The target is a Smr/MutS family protein from Chitinophagaceae.

Target sequence: MAKIKVDLHDIYNNSKAIDNALMQAFEEAIEKKISEVEIIPGKGSGQLKKKVQRFLHLPHIKPLYHRIENDSKNFGRLFVYFKF

Starting minibinder sequence: MKKLDEFIELLKEVGFSDEQISIFREFLEKIYKKLKVENDRDFIFLAFFLYQYAKENGFEEEAKLIEKLIKKLYKKYNQ

Predicted complex (target, then binder):
Amino acid sequence: MAKIKVDLHDIYNNSKAIDNALMQAFEEAIEKKISEVEIIPGKGSGQLKKKVQRFLHLPHIKPLYHRIENDSKNFGRLFVYFKF
Amino acid sequence: MKKLDEFIELLKEVGFSDEQISIFREFLEKIYKKLKVENDRDFIFLAFFLYQYAKENGFEEEAKLIEKLIKKLYKKYNQ
Repeated sequence: MAKIKVDLHDIYNNSKAIDNALMQAFEEAIEKKISEVEIIPGKGSGQLKKKVQRFLHLPHIKPLYHRIENDSKNFGRLFVYFKF
Repeated sequence: MKKLDEFIELLKEVGFSDEQISIFREFLEKIYKKLKVENDRDFIFLAFFLYQYAKENGFEEEAKLIEKLIKKLYKKYNQ
């Protein structure tokens, strides 16, 4: 089962790069009908996780996915699930 | 392309003119085929890619209309 992993560690201070990486992951998931996107904001990165949450709640993004899961034990990872 | 015609009617319902449809038709046909649109739930994905295209090319008025369509589709399928 395919999944997309988005690692934001190296771009944490570049808002445009973060937006582009998240958008590209969503586009790829939809085009290839991949149902899981794992987003890794990085250890101790509360502001980055907040930015990711804001992205996920945008009015043109929120309708695209089925649900989100948070894994606070593993660097605050977020999992986005689509239904195709 | 029966589902594409249905999607185009939804665009007209939120305010797209025939001229605006003409501007986006080539892109819309391309992405419709690429996504392998088969059912009405796929319209939200089609609208998303059309929204991105409109924003990338400076069609801000059309992007607002597409966002309205996305909200309408989301409400319909997220009862």

All structures and binding effects described here are computed predictions rather than measurements.

## Step 1: L35Q and F48H

The L35Q and F48H edits are predicted to hurt binding severely. In the starting binder, L35 on helix 2 rests against target I30 and E31, while F48 on helix 3 spans target M23, E27, I30 and L64. The variant cannot be placed reliably on the target. Polar side chains probably suit this largely nonpolar patch poorly, although neither edit is isolated.

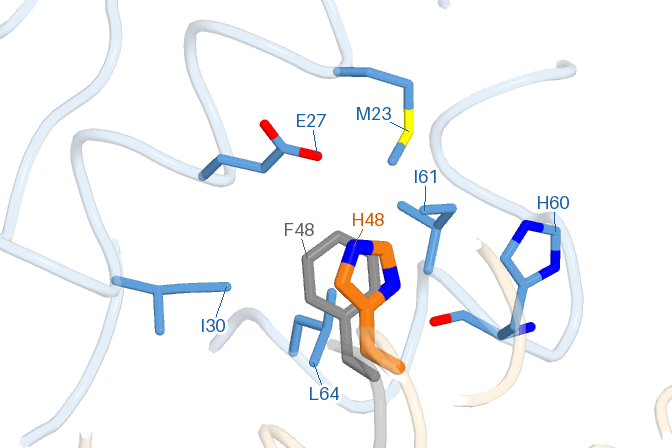
F48H near target M23, E27, I30 and L64, with the old side chain gray, the new one orange and target residues blue. These views use one predicted model apiece and draw its polar contacts as dashes; some don't hold up in repeat predictions, and the text doesn't count them.

## Step 2: F45I and F49A

Carrying F45I and F49A, the binder falls far short of the starting design in predicted binding. Originally, F45 meets target I30, L64 and F84, and F49 covers target E27, I30 and E31. With both side chains shortened, no dependable binding mode emerges, suggesting that too much packing around target I30 is lost.

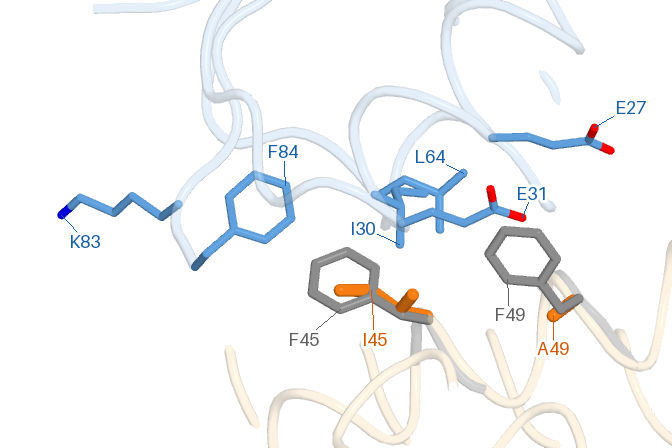
F45I and F49A laid onto the earlier design's pose, near target E27, I30, E31, L64 and F84.

## Step 3: F45Q and I70V

Next to the starting design, the F45Q and I70V variant is expected to bind much worse. Q45 retains target I30 but gives up L64 and F84. On helix 4, V70 keeps target P63 but loses H60, and binder L35 also parts from target I30. Thinner hydrophobic packing is a likely cause.

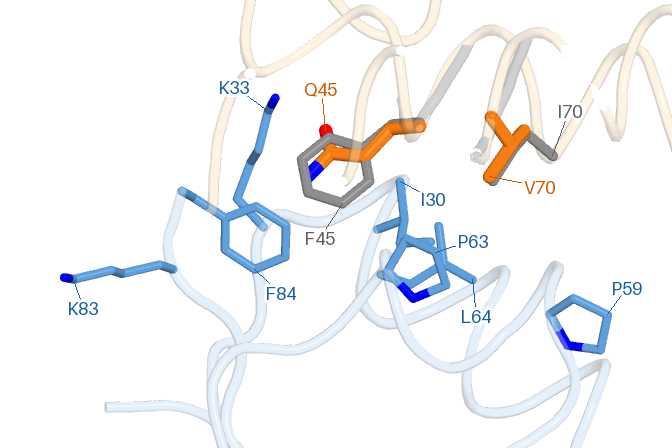
F45Q and I70V with target I30, P63, L64 and F84.

## Step 4: I44M and F49Y

I44M and F49Y leave the modelled hold on the target much looser. M44 touches target P63 as isoleucine does. Y49 gains hydrogen bonds to target E31 and the E27 backbone but loses I30, so the new polar contacts may not repay the lost packing.

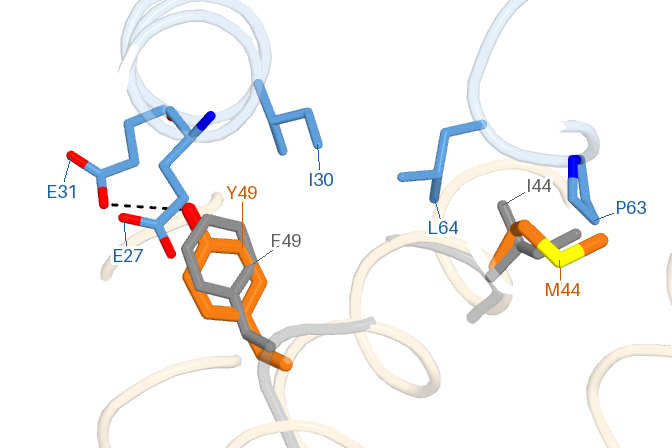
F49Y and I44M with target E27, I30, E31 and P63.

## Step 5: I31M and Q52S

The I31M and Q52S variant is predicted to bind better. Binder position 31 makes no lasting target contact in either form, while position 52 trades packing against target M23 for a hydrogen bond to E27. Binder E67 also gains a hydrogen bond to target H60, and binder K71 reaches target P59. A small hydroxyl donor plausibly suits the acidic E27, though M31 could contribute indirectly. Both edits are carried forward.

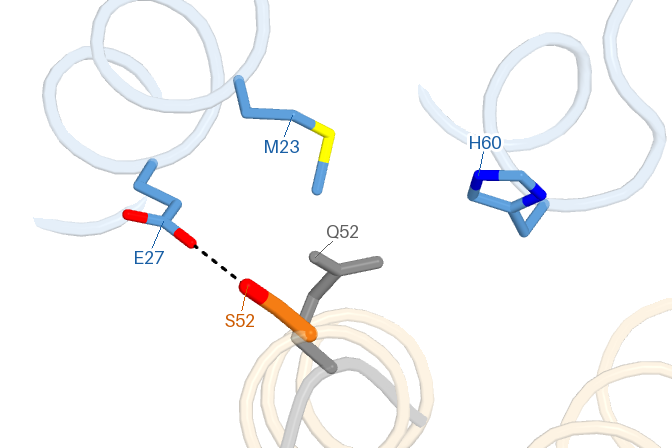
Q52S beside target M23, E27 and H60.

## Step 6: F48Y and Y74P

The F48Y and Y74P edits sharply weaken computed binding. Beforehand, F48 occupies the patch around target M23, I30 and L64, and Y74 leans on target P63; afterward, the binder's placement is uncertain. Burying a hydroxyl may be costly, and proline may distort helix 4.

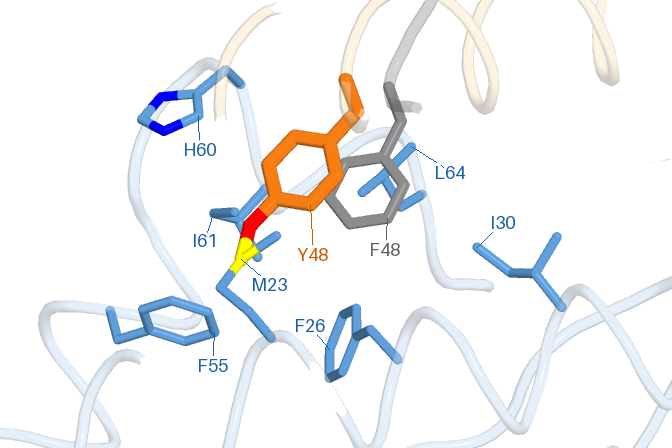
F48Y among target M23, F26, I30, I61 and L64.

## Step 7: F49L and K71E

With F49L and K71E, the binder outperforms the best design so far in predicted binding. L49 preserves the contacts with target E27, I30 and E31, so an aromatic ring appears unnecessary there. E71 still touches target P59. Binder Y51 gains packing against target M23 and a hydrogen bond to H60, while binder E67 exchanges its P59 contact and H60 hydrogen bond for packing against H60. This rearrangement may underlie the gain, and both edits are kept.

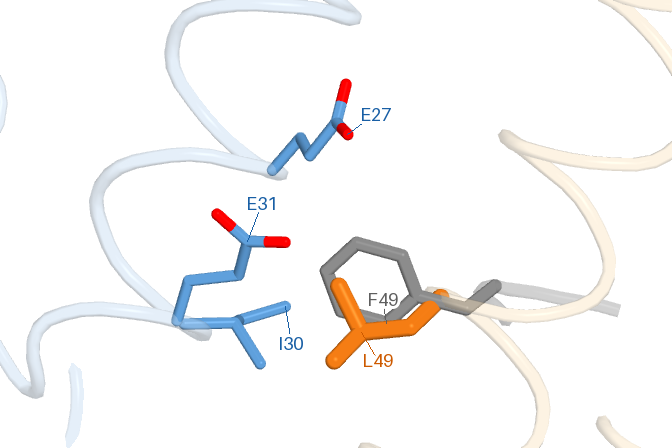
F49L against target E27, I30 and E31.

## Step 8: F45G and Y51N

Next to the best design so far, the F45G and Y51N variant is predicted to bind far worse. G45 only grazes target I30 and no longer reaches L64 or F84. N51 loses the hydrogen bond to target H60 and scarcely contacts it or M23. The missing bulk probably outweighs new packing between binder S52 and target E27.

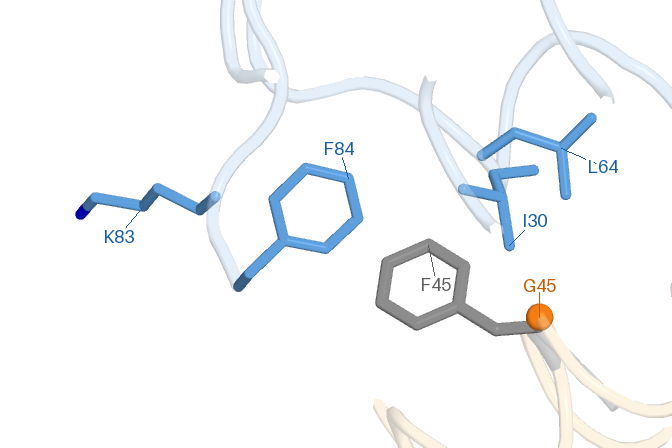
F45G near target I30, L64, K83 and F84.

## Step 9: Y51W and S52W

Y51W and S52W leave the predicted grip on the target far weaker. W51 still lies against target M23 and H60, and W52 covers target M23 and E27, but the hydrogen bonds to H60 and E27 disappear. Larger rings seem a poor substitute for these hydroxyl groups.

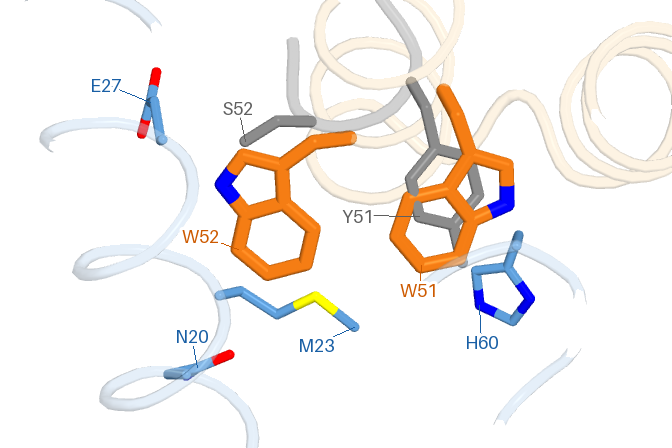
Y51W and S52W with target N20, M23, E27 and H60.

## Step 10: E67L and Y74D

The E67L and Y74D variant is expected to bind about as well as the best design so far. L67 and D74 maintain the contacts with target H60 and P63, respectively, and binder S52 adds packing against target E27. Binder R41 and Y51 lose their hydrogen bonds to the target K83 backbone and H60, and binder I70 leaves P63. The contacts do not explain why these losses cost so little. Neither edit is kept.

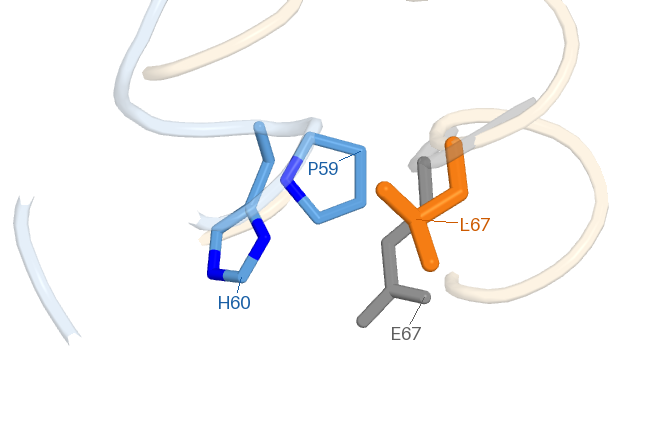
E67L beside target P59 and H60.

## Step 11: F45L and L49H

The F45L and L49H edits greatly impair predicted binding. F45 and L49 both press against target I30 beforehand, whereas the variant has no reliable docked arrangement. Leucine may underfill the space by target L64 and F84, and histidine may be too polar beside I30.

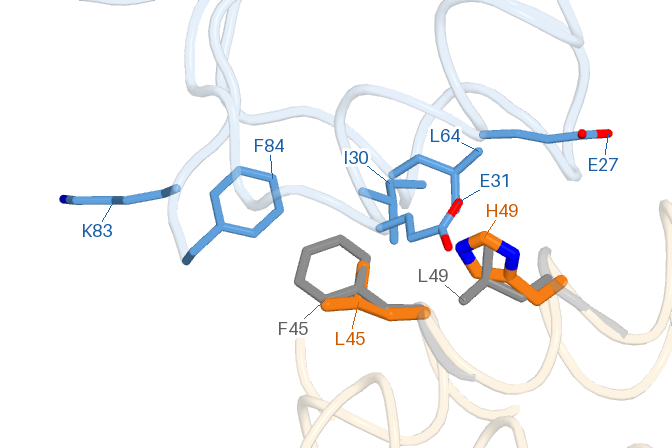
F45L and L49H with target E27, I30, E31, L64 and F84.

## Step 12: L35I and E56Q

Carrying L35I and E56Q, the binder surpasses the best design so far in modelled binding. I35 keeps a backbone hydrogen bond with target K33 but loses leucine's contact with I30. Q56 replaces a like-charge encounter with target E27 by a hydrogen bond. Relief of repulsion is a plausible explanation, although the edits are not tested separately. Both are carried forward.

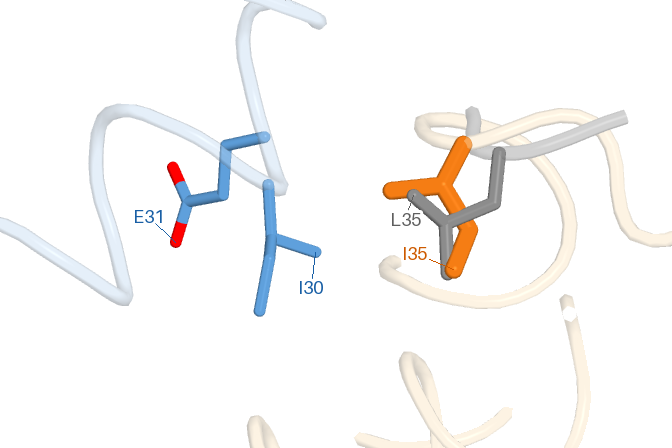
L35I near target I30 and E31.

## Step 13: K34E and E71D

Compared with the best design so far, the K34E and E71D variant has much poorer predicted binding. The salt bridge from K34 to target E31 gives way to neighboring negative charges, and the shorter D71 no longer stays on target P59. Repulsion and lost reach may both contribute.

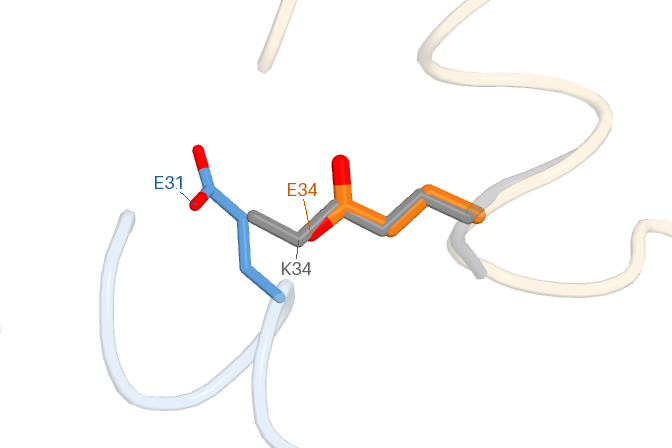
K34E beside target E31.

## Step 14: E67Q and E71I

E67Q and E71I leave the computed hold on the target about as it was. Q67 remains against target H60 and adds a hydrogen bond to it, while I71 preserves the contact with target P59. Negative charge seems dispensable at these positions. The edits are not retained.

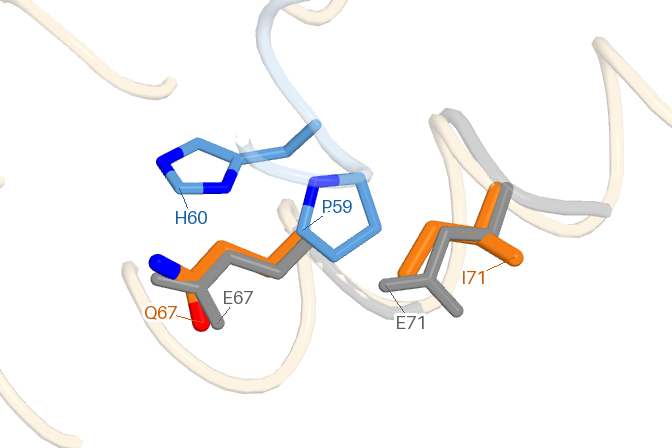
E71I and E67Q with target P59 and H60.

## Step 15: Q56N and Y74M

The Q56N and Y74M variant is predicted to bind worse. The shorter N56 hardly reaches target E27 and loses the hydrogen bond, while M74 stays on target P63. Binder R41 and I70 lose target K83 and P63, respectively. Those same losses are tolerated in step 10, which tentatively points to the shortened amide.

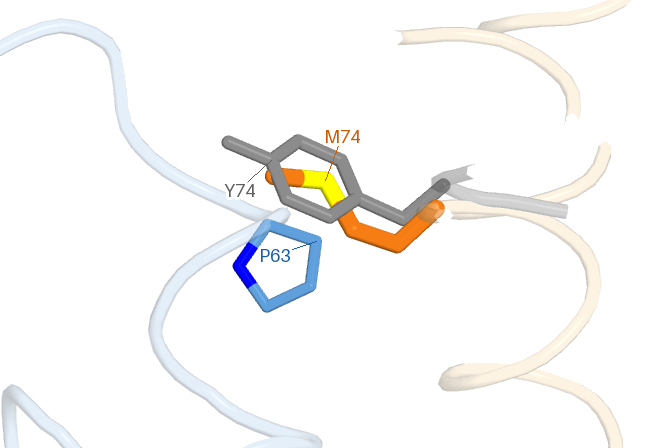
Y74M against target P63.

## Step 16: I35E and R41N

The I35E and R41N edits hurt predicted binding. E35 forms a salt bridge with target K33 in place of the backbone hydrogen bond. N41 loses arginine's hydrogen bond to the target K83 backbone, and binder F48 loses target I61. The new charge pair apparently does not compensate.

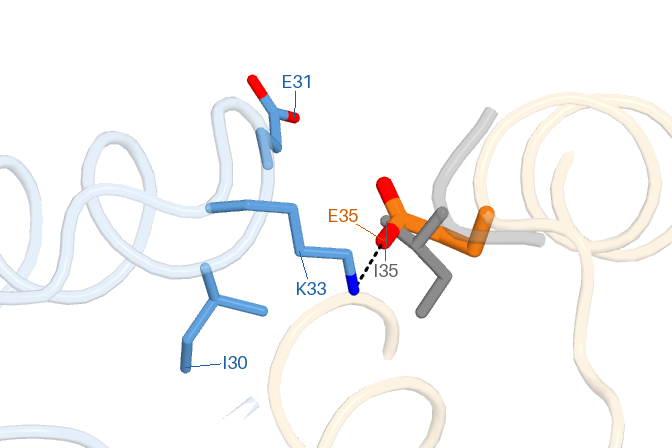
I35E near target I30, E31 and K33.

## Final design

The best design overall comes from step 12 and carries I31M, L35I, F49L, Q52S, E56Q and K71E. It is predicted to bind far better than the start, with a confidently modelled interface.

Final sequence: MKKLDEFIELLKEVGFSDEQISIFREFLEKMYKKIKVENDRDFIFLAFLLYSYAKQNGFEEEAKLIEKLIEKLYKKYNQ

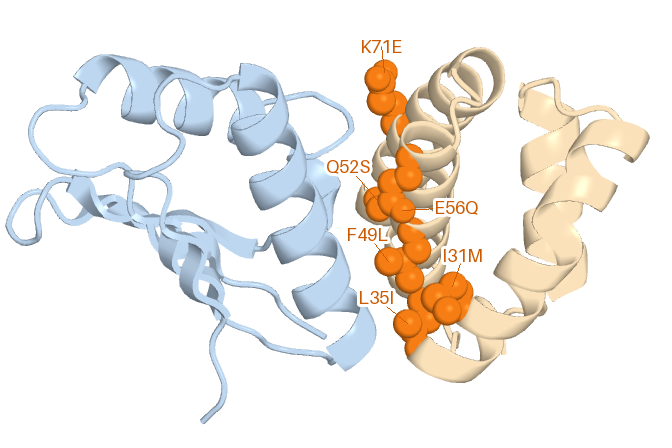
The final complex, with the target pale blue, the binder pale orange and side chains that differ from the start as orange spheres.

## What the predictions favor

The predictions favor a hydrophobic center on binder helix 3: F45 against target I30, L64 and F84, F48 in the patch lined by target M23, F26, I30, I61 and L64, and a nonpolar residue such as leucine at 49. Around it, they favor Y51 hydrogen bonding to target H60, a small donor at 52 and a sufficiently long neutral donor at 56 for target E27, and a positive residue at 34 opposite target E31. Binder positions 67, 71 and 74, facing target H60, P59 and P63, appear more permissive.

Because edits come in pairs, these individual preferences are inferences. They argue against smaller residues at 45, polar groups at 45, 48 or 49, paired tryptophans at 51 and 52, proline in helix 4, and acidic side chains facing target E27 or E31.